Nanobody design against an HTH LytTR-type domain-containing protein

The target is the HTH LytTR-type domain-containing protein of Arcticibacterium luteifluviistationis.

Target sequence: MKILNQPKFLNQTEPSMISHLQASSNYTVLTMKNGKKLISAYHLKTFEILFSDEDFIRINRANLVNSSFIKRTVLSDHGIYIQLKNKEEILIPRRRKAMLQEKYPNLFTTSQTTL

Starting nanobody, numbered sequentially: QVQLVESGGGSVQAGGSLRLSCAASGKNLDKYVIGWFRQAPGKEREGVAALLLHVGDTYYADSVKGRFTVSLDNAKNTVYLQMNSLKPEDTALYYCAAFRPFGSGTNWEDRVEYWGQGTQVTVSA

In silico complex, binder last:
Amino acid sequence: MKILNQPKFLNQTEPSMISHLQASSNYTVLTMKNGKKLISAYHLKTFEILFSDEDFIRINRANLVNSSFIKRTVLSDHGIYIQLKNKEEILIPRRRKAMLQEKYPNLFTTSQTTL
Amino acid sequence: QVQLVESGGGSVQAGGSLRLSCAASGKNLDKYVIGWFRQAPGKEREGVAALLLHVGDTYYADSVKGRFTVSLDNAKNTVYLQMNSLKPEDTALYYCAAFRPFGSGTNWEDRVEYWGQGTQVTVSA
């Protein structure tokens, strides 16, 4: 994992190149679509505000996800999960399911675009 | 939609000080950086200083570090540029600008979404 001094607001990091952001203690880990990881001293909430016009979804307290990197929603006996294109799984908390389903109904379809 | 209004320009002798103001209005201001640019006669416009409204982080061009300070009055959504130890080469039309952090552009100016009208600063020897 490469530690950056912190993202400057003049950095050339496009939000569209980020797959997801994860809160870790007092910092945020940004995972790029190419797998590279960046570290920022900004809290996850700050990124949620800064990217409010982008296609990011706050799945839970620790995860902000680019909707373009979501592969599917998975239903299991232990809960509902978002599966990312890199096969990582992120829990949808029970208390957030209804709001996420109302705000992002396509997140909960089982159908996929193929071909 | 954001509107920016600059004020505080004027004339001052070298070594003096001025404070510029940029009053921002509009919705969802917290996602913006408010930056100061300047353009001297016959020169390209250059970035001077900037402040990310949500967190208050600042940035300064090397030519003004230690002399200029950018600050925010949250209650008025107003960004100030305090200019100390002014030199004749600081003479320029100063613009306030708003842009979003994190983007492709090679410099601040490429990311600017909104410009103010500009305010003149003149520093005499």
């Amino acid at each position: 994992m490469k530690i950056l001094n912190q993202p400057k607001f003049l950095n050339q990091t496009e939000p569209s190149m980020i797959s997801h952001l994860q809160a870790s203690s007092n910092y945020t880990v940004l995972t790029m679509k190419n797998g590279k990881k960046l570290i920022s001293a900004y809290h996850l909430k700050t990124f949620e505000i800064l990217f409010s016009d982008e296609d990011f979804i706050r799945i839970n307290r620790a995860n902000l996800v680019n909707s373009s990197f979501i592969k599917r929603t998975v239903l299991s006996d232990h809960g509902i999960y978002i599966q990312l294109k890199n096969k990582e799984e992120i829990l949808i908390p029970r208390r957030r399911k209804a709001m996420l389903q109302e705000k992002y109904p396509n997140l909960f379809t089982t159908s996929q675009t193929t071909l | 939609q954001v509107q920016l209004v600059e004020s505080g320009g004027g004339s001052v002798q070298a070594g003096g000080s001025l404070r510029l103001s940029c009053a921002a209005s509009g919705k969802n201001l917290d996602k913006y950086v408010i930056g100061w640019f300047r353009q001297a006669p016959g020169k390209e416009r250059e970035g001077v200083a900037a402040l990310l409204l949500h967190v208050g982080d600042t940035y300064y061009a090397d030519s003004v570090k230690g002399r200029f300070t950018v600050s925010l009055d949250n209650a008025k959504n107003t960004v100030y540029l305090q200019m100390n130890s002014l030199k004749p080469e600081d003479t320029a039309l100063y613009y306030c600008a708003a842009f979003r952090p994190f983007g492709s552009g090679t410099n601040w100016e490429d990311r600017v979404e909104y410009w103010g009208q500009g305010t003149q600063v003149t520093v005499s020897a």

All structures and outcomes here are computed predictions, and none has been measured experimentally.

Round 1. The edit p.Tyr59Ile replaces a CDR2 tyrosine that rests against target Phe9. Computed for this edit: much weaker binding to the target. The variant has no reliable pose. A shorter, branched side chain probably cannot cover the surface that the flat ring does.

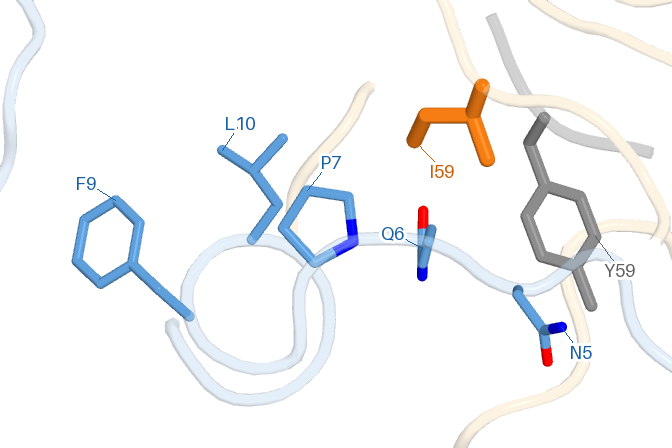
Close-up of p.Tyr59Ile, with the old side chain gray, the new one orange and target Asn5, Gln6, Pro7, Phe9 and Leu10 blue. Here and below, any dashes link polar atoms that lie close in one sampled model; some don't hold up in repeat predictions, and the text doesn't count them.

Round 2. In CDR3, p.Gly103Asn adds a side chain to a glycine that grazes target Gln12, Thr13 and Glu14. With this edit, predicted binding comes out weaker than for the working design. No dependable placement emerges, and the loop may need glycine's small size or backbone freedom here.

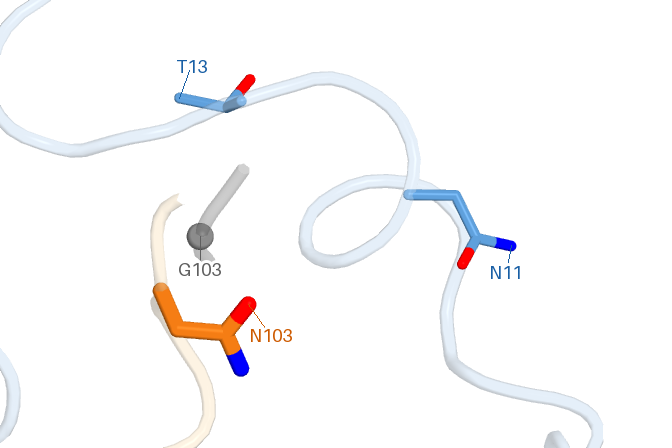
The p.Gly103Asn site beside target Asn11 and Thr13.

Round 3. The edit p.Gly105Leu changes another CDR3 glycine, which only brushes target Gln12. Our model suggests that it severely hinders recognition of the target. The pose is uncertain. So light a contact explains little, but leucine might crowd the loop or restrict its turn.

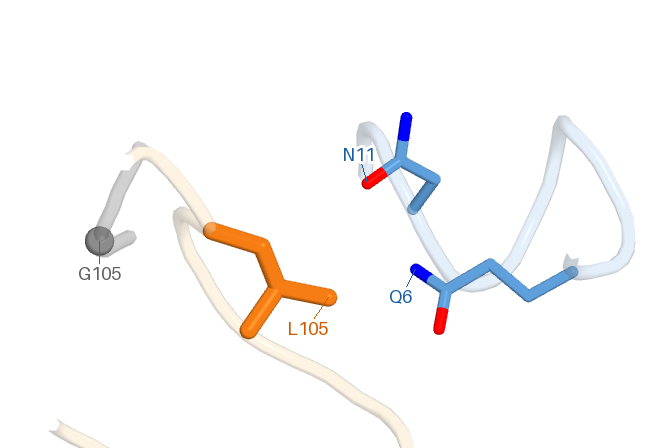
The p.Gly105Leu site with target Gln6 and Asn11.

Round 4. The edit p.Phe102Leu alters the CDR3 ring lying against the target's helical residues Phe47, Leu50 and Phe51. For this variant, binding to the target probably deteriorates. It cannot be placed with confidence. Leucine is still hydrophobic, which suggests that the patch also needs the ring's size and shape.

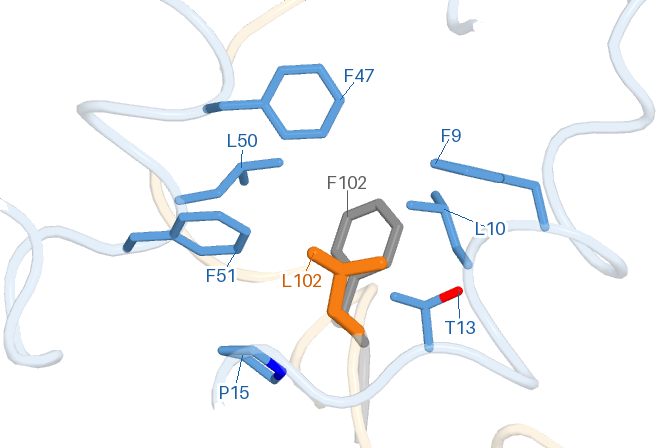
View of p.Phe102Leu among target residues including Phe47, Leu50 and Phe51.

Round 5. In CDR1, p.Lys31Ile replaces a lysine that forms a salt bridge with target Asp53. The prediction is that this variant binds the target better, and it becomes the working design. Ile31 packs against target Leu50. Elsewhere, binder Asp57 gains a salt bridge to target Lys8 and contact with Phe9, while binder Pro101 gains a backbone hydrogen bond to target Asn11. Covering a hydrophobic residue may be worth more than an exposed ion pair that competes with water.

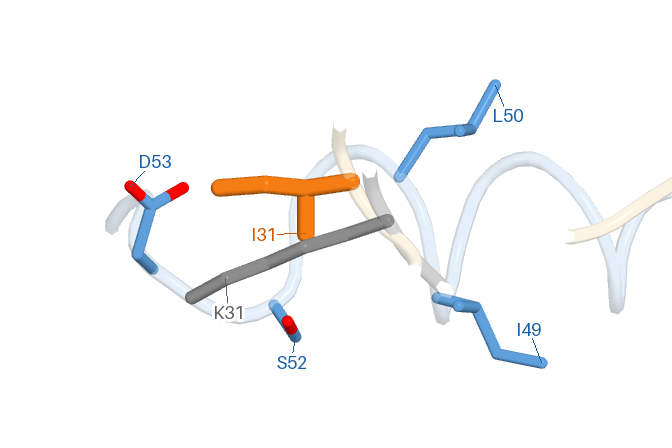
View of p.Lys31Ile with target Ile49, Leu50, Ser52 and Asp53.

Round 6. The edit p.Pro101Asp changes the CDR3 proline that touches target Leu50 and pairs with the backbone of Asn11. Against the target, it makes for a far worse predicted binder. No credible pose results. Aspartate likely loosens the loop while bringing a charge to a nonpolar surface.

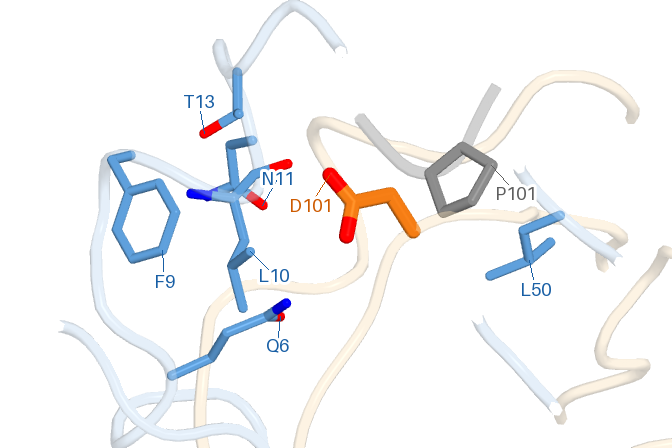
The p.Pro101Asp site with target residues including Phe9, Asn11 and Leu50.

Round 7. CDR2 receives p.His54Tyr and p.Gly56Glu. His54 lies on target Thr46 and Ile49, while Gly56 has no lasting contact. Computed for the pair: tighter binding, so both enter the working design. Tyr54 keeps histidine's partners, and Glu56 finds none. Binder Val55 now reaches target Thr46 and binder Tyr59 hydrogen-bonds to the backbone of target Gln6, although the salt bridge to Lys8 disappears. A larger ring may cover the helix better, but neither edit is tested alone.

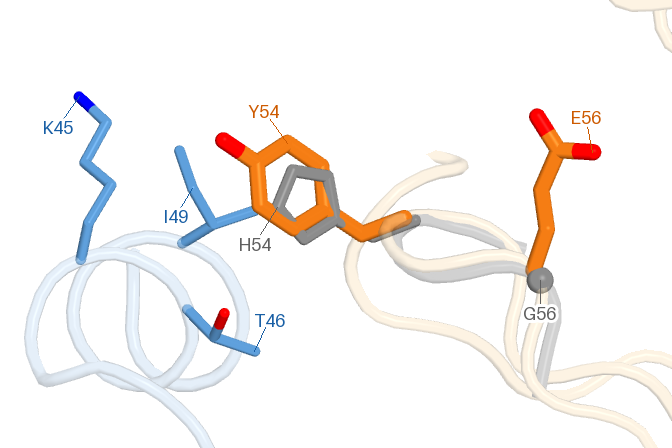
View of p.His54Tyr and p.Gly56Glu near target Lys45, Thr46 and Ile49.

Round 8. The edits are p.Tyr54Phe and p.Asp57Met, both in CDR2. Tyr54 covers target Thr46 and Ile49; Asp57 touches target Phe9 and Tyr42 and hydrogen-bonds to the latter. With these edits, modelled binding comes out much weaker than for the working design. The pose is unresolved. Both remove polar groups, and losing the bond to Tyr42 is one possible cause.

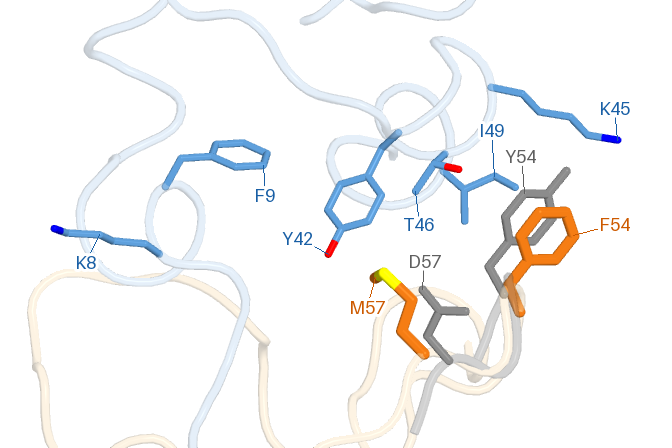
View of p.Tyr54Phe and p.Asp57Met with target residues including Phe9, Tyr42, Thr46 and Ile49.

Round 9. This round combines p.Val33Ala in CDR1 with p.Thr106Val and p.Glu109Leu in CDR3. Val33 touches target Phe9, Thr106 makes a backbone hydrogen bond to target Gln6, and Glu109 has no stable partner. Our model suggests that the combination greatly impairs recognition. The pose shifts, and none of the new residues holds a contact. Binder Leu52 leaves target Phe9 and Tyr42, and binder Asp57 leaves Phe9. Disrupted packing around those rings may be responsible, though no single edit can be blamed.

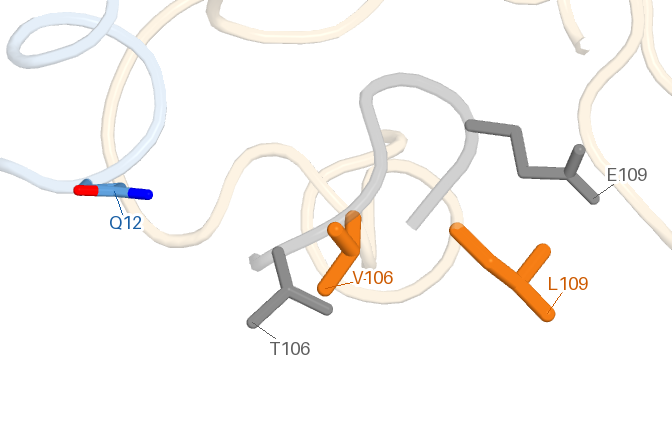
The p.Thr106Val and p.Glu109Leu sites with target Gln12.

Round 10. The edits p.Phe102Met and p.Gly103Tyr change CDR3 neighbors. Phe102 now sits among target Asn11, Thr13, Pro15, Ile18, Leu30, Phe47 and Phe51, and Gly103 pairs with the backbone of target Asn11 and Thr13. For this variant, binding probably deteriorates sharply. No trustworthy pose is found. Consistent with rounds 2 and 4, methionine may fill the pocket poorly and tyrosine may obstruct the backbone pairing.

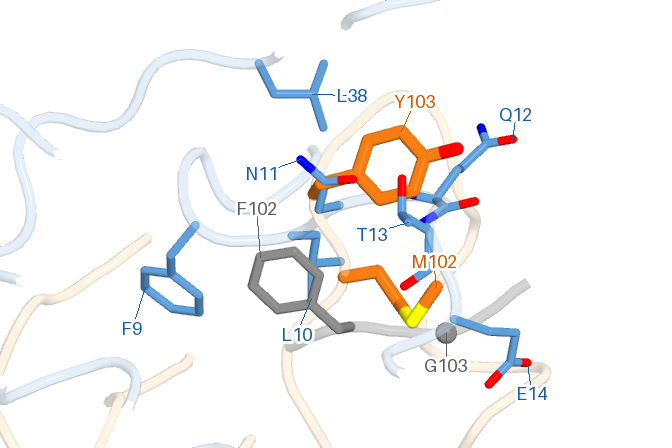
The p.Phe102Met and p.Gly103Tyr variant laid onto the earlier design's pose, with target residues including Asn11, Thr13 and Leu38.

Round 11. Here p.Ile31Leu accompanies p.Gly103Phe. Ile31 touches target Leu50, and Gly103 bonds to the backbone of target Asn11 and Thr13. The prediction is that this variant binds the target far worse. Leu31 keeps Leu50 and adds Asp53, but the pose moves and Phe103 pairs with target Leu10 instead. Binder Asn28 loses its hydrogen bond to target Ser52, and binder Tyr59 loses those to Asn5 and Gln6. Bulk at 103 is the likelier cause, given the earlier substitutions there.

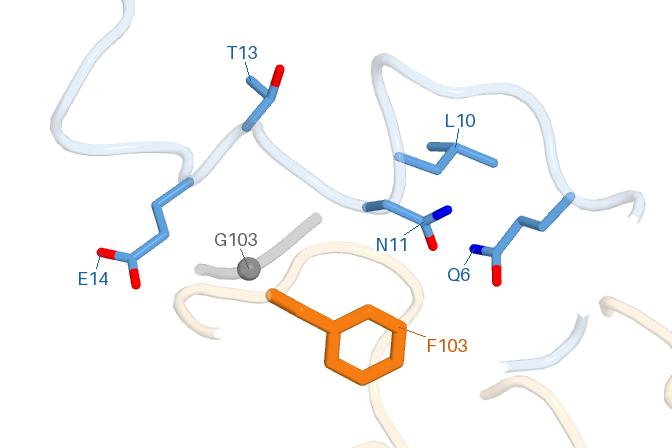
The p.Gly103Phe site with target residues including Leu10, Asn11 and Thr13.

Round 12. On its own, p.Val33Ala trims the CDR1 side chain touching target Phe9. Against the target, it makes for a worse binder in the model. Ala33 and binder Asp57 both lose Phe9, and binder Tyr59 loses its bonds to the target backbone, though binder Phe102 gains target Leu50. In this setting, alanine seems to leave Phe9 less well supported.

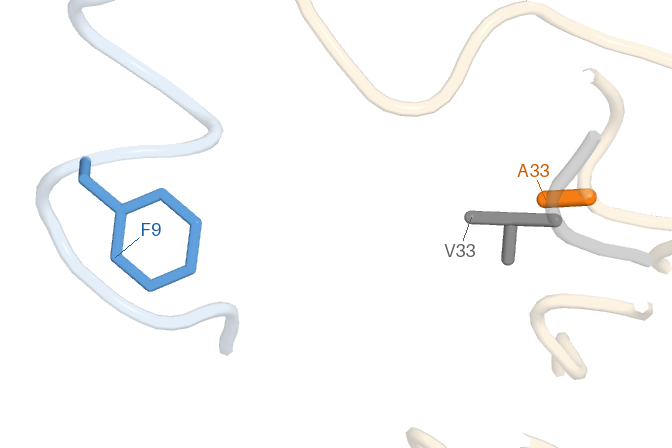
View of p.Val33Ala beside target Phe9.

Round 13. The edits are p.Val33Ala, p.Thr58Pro and p.Thr106Val. Val33 packs against target Phe9, CDR2 Thr58 skims it, and Thr106 bonds through its backbone to target Gln6. Computed for the trio: tighter binding, and all three join the working design. Ala33 now touches Phe9, as does binder Phe99, while binder Asp57 and Tyr59 release it. Val106 keeps the backbone bond and adds nonpolar contact with target Ile3. Pro58 has no steady partner but may stiffen CDR2. The difference from round 9 is proline at 58 and the retained Glu109, so the benefit appears to depend on the combination.

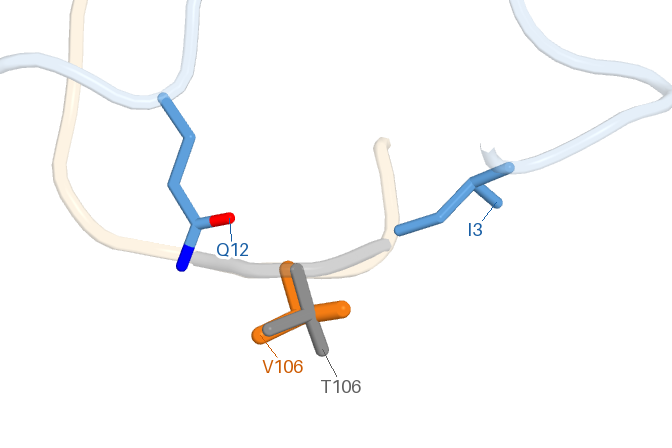
The p.Thr106Val site with target Ile3 and Gln12.

Round 14. The edit p.Tyr59Ile is applied where Tyr59 now lies along target Asn5, Gln6 and Pro7, hydrogen-bonding to the backbone of the first two. With it, predicted binding comes out weaker than for the working design. Ile59 touches target Phe9 and Leu10 instead, and binder Trp108 loses its backbone bond to target Gln6. Without tyrosine's ring and hydroxyl, the target's N-terminal loop is probably held less securely.

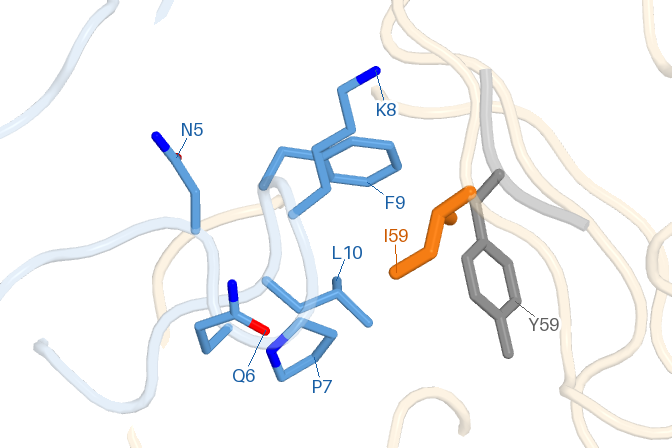
View of p.Tyr59Ile along the target stretch from Asn5 to Leu10.

Round 15. CDR2 receives p.Leu51Phe, p.Tyr54His and p.Asp57Glu. Leu51 grazes target Phe9, Tyr54 covers target Thr46 and Ile49, and Asp57 hydrogen-bonds to target Tyr42. Our model suggests that the set hinders recognition. Phe51 of the binder has no steady contact, His54 keeps the same partners, and Glu57 retains the bond while adding Phe9. Farther away, binder Phe102 loses target Ile18 and Leu30. The local contacts do not explain the decline, but a shallower fit of Phe102 might.

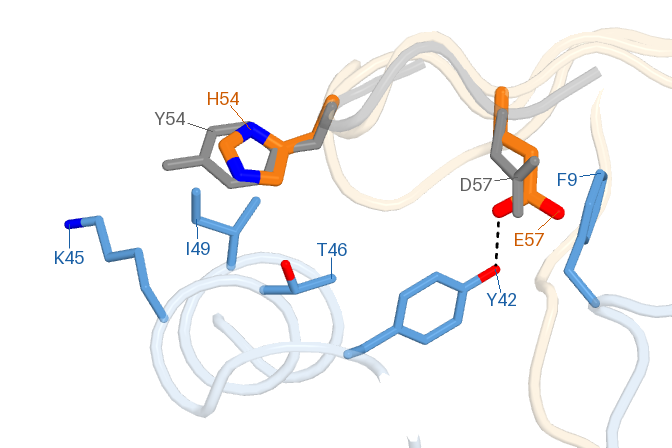
View of p.Tyr54His and p.Asp57Glu with target residues including Phe9, Tyr42, Thr46 and Ile49.

Round 16. The edit p.Pro101Leu replaces the proline that contacts target Leu50 and bonds to the backbone of Asn11. For this variant, binding probably deteriorates. Leu101 keeps the bond but loses Leu50. Binder Leu52 moves from target Phe9 to Leu50, and binder Val55 leaves target Tyr42. Since both charged and hydrophobic replacements fare worse, proline's compact, rigid ring is probably what suits this position.

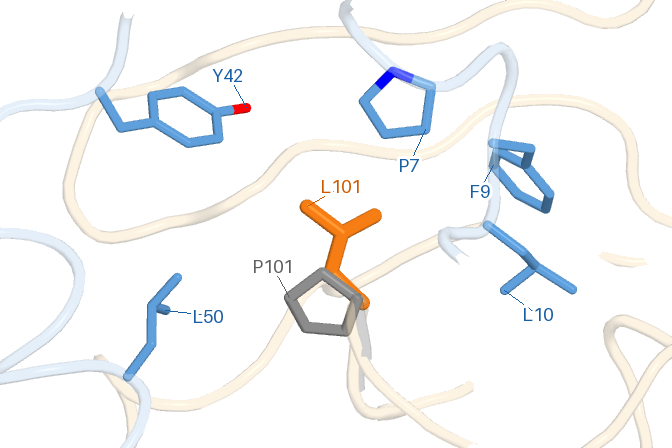
The p.Pro101Leu site with target residues including Phe9, Tyr42 and Leu50.

Round 17. The edits p.Asp57Tyr and p.Val106Asp are made together. Asp57 hydrogen-bonds to target Tyr42, while Val106 touches target Ile3 and bonds to Gln6. The prediction is that this variant binds the target worse. Tyr57 trades its hydrogen bond for packing against target Phe9, and Asp106 only brushes target Ile3, Gln6 and Gln12. Binder Val55 also loses target Tyr42 and Thr46. Either the missing bonds or a charge beside Ile3 could account for the result.

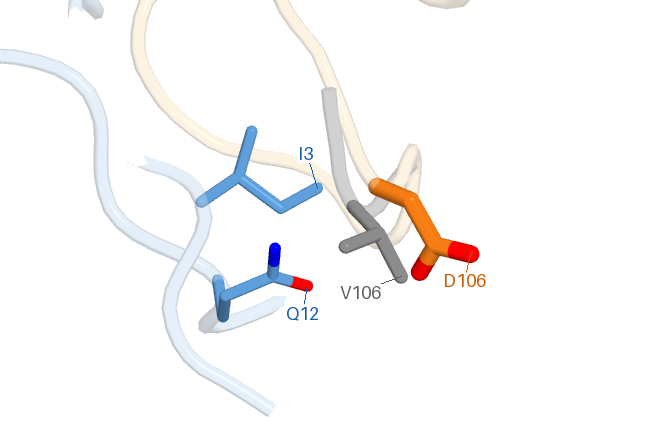
The p.Val106Asp site with target Ile3 and Gln12.

Round 18. This round pairs p.Tyr59Thr with p.Ser104Arg. Tyr59 holds target Asn5 through Pro7; Ser104 in CDR3 bonds through its backbone to target Gln12 and Glu14, with a further hydrogen bond and packing at Glu14. Against the target, the pair makes for a much worse predicted binder. Thr59 keeps only Pro7. Arg104 forms a salt bridge with Glu14 but loses the backbone bonds, and binder Trp108 loses its bond to target Gln6. The ion pair apparently cannot offset these losses, although the two edits are not separated.

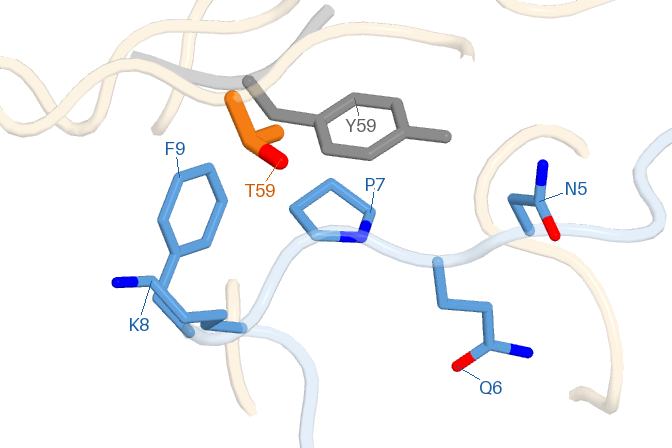
View of p.Tyr59Thr along the target stretch from Asn5 to Phe9.

The best design overall is that of round 13, carrying p.Lys31Ile, p.Val33Ala, p.His54Tyr, p.Gly56Glu, p.Thr58Pro and p.Thr106Val. It is predicted to bind far better than the starting nanobody, with a confidently modelled interface.

Final sequence: QVQLVESGGGSVQAGGSLRLSCAASGKNLDIYAIGWFRQAPGKEREGVAALLLYVEDPYYADSVKGRFTVSLDNAKNTVYLQMNSLKPEDTALYYCAAFRPFGSGVNWEDRVEYWGQGTQVTVSA

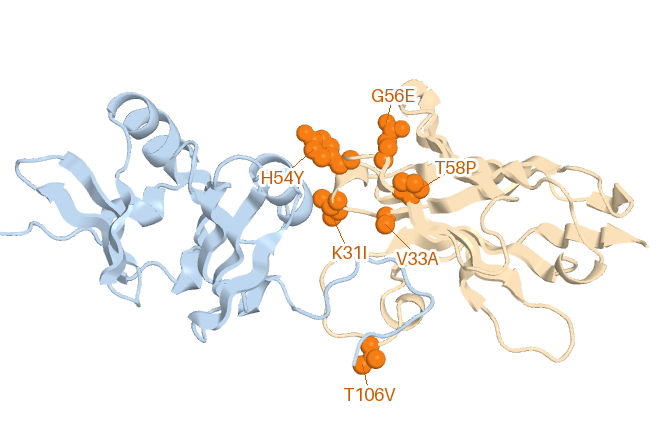
The whole final complex, with the target pale blue, the binder pale orange and side chains that differ from the start as orange spheres.

The predictions favor a binder whose CDR3 follows the target's backbone from Asn11 to Glu14, with proline at 101, glycine at 103 and serine at 104. Between them, an aromatic Phe102 fills the pocket lined by target Pro15, Ile18, Leu30, Phe47 and Phe51. Glycine is also preferred at binder position 105.

Along the target's N-terminal loop, the favored design uses Tyr59 for both packing and hydrogen bonds, supported by Trp108 and a nonpolar Val106. Binder Ala33, Leu52 and Phe99 surround target Phe9, although alanine is favored only in company with Pro58 and Val106. On the target's helix, a hydrophobic Ile31 meets Leu50 and a Tyr54 ring covers Thr46 and Ile49. Binder Asp57 supplies a hydrogen bond to target Tyr42, and binder Arg100, never varied, pairs with target Asp53 and Glu54.

The predictions argue against adding side chains at binder positions 103 and 105, replacing Pro101, or giving up the rings at 59 and 102. They also discourage trading backbone hydrogen bonds or hydrophobic packing for a salt bridge.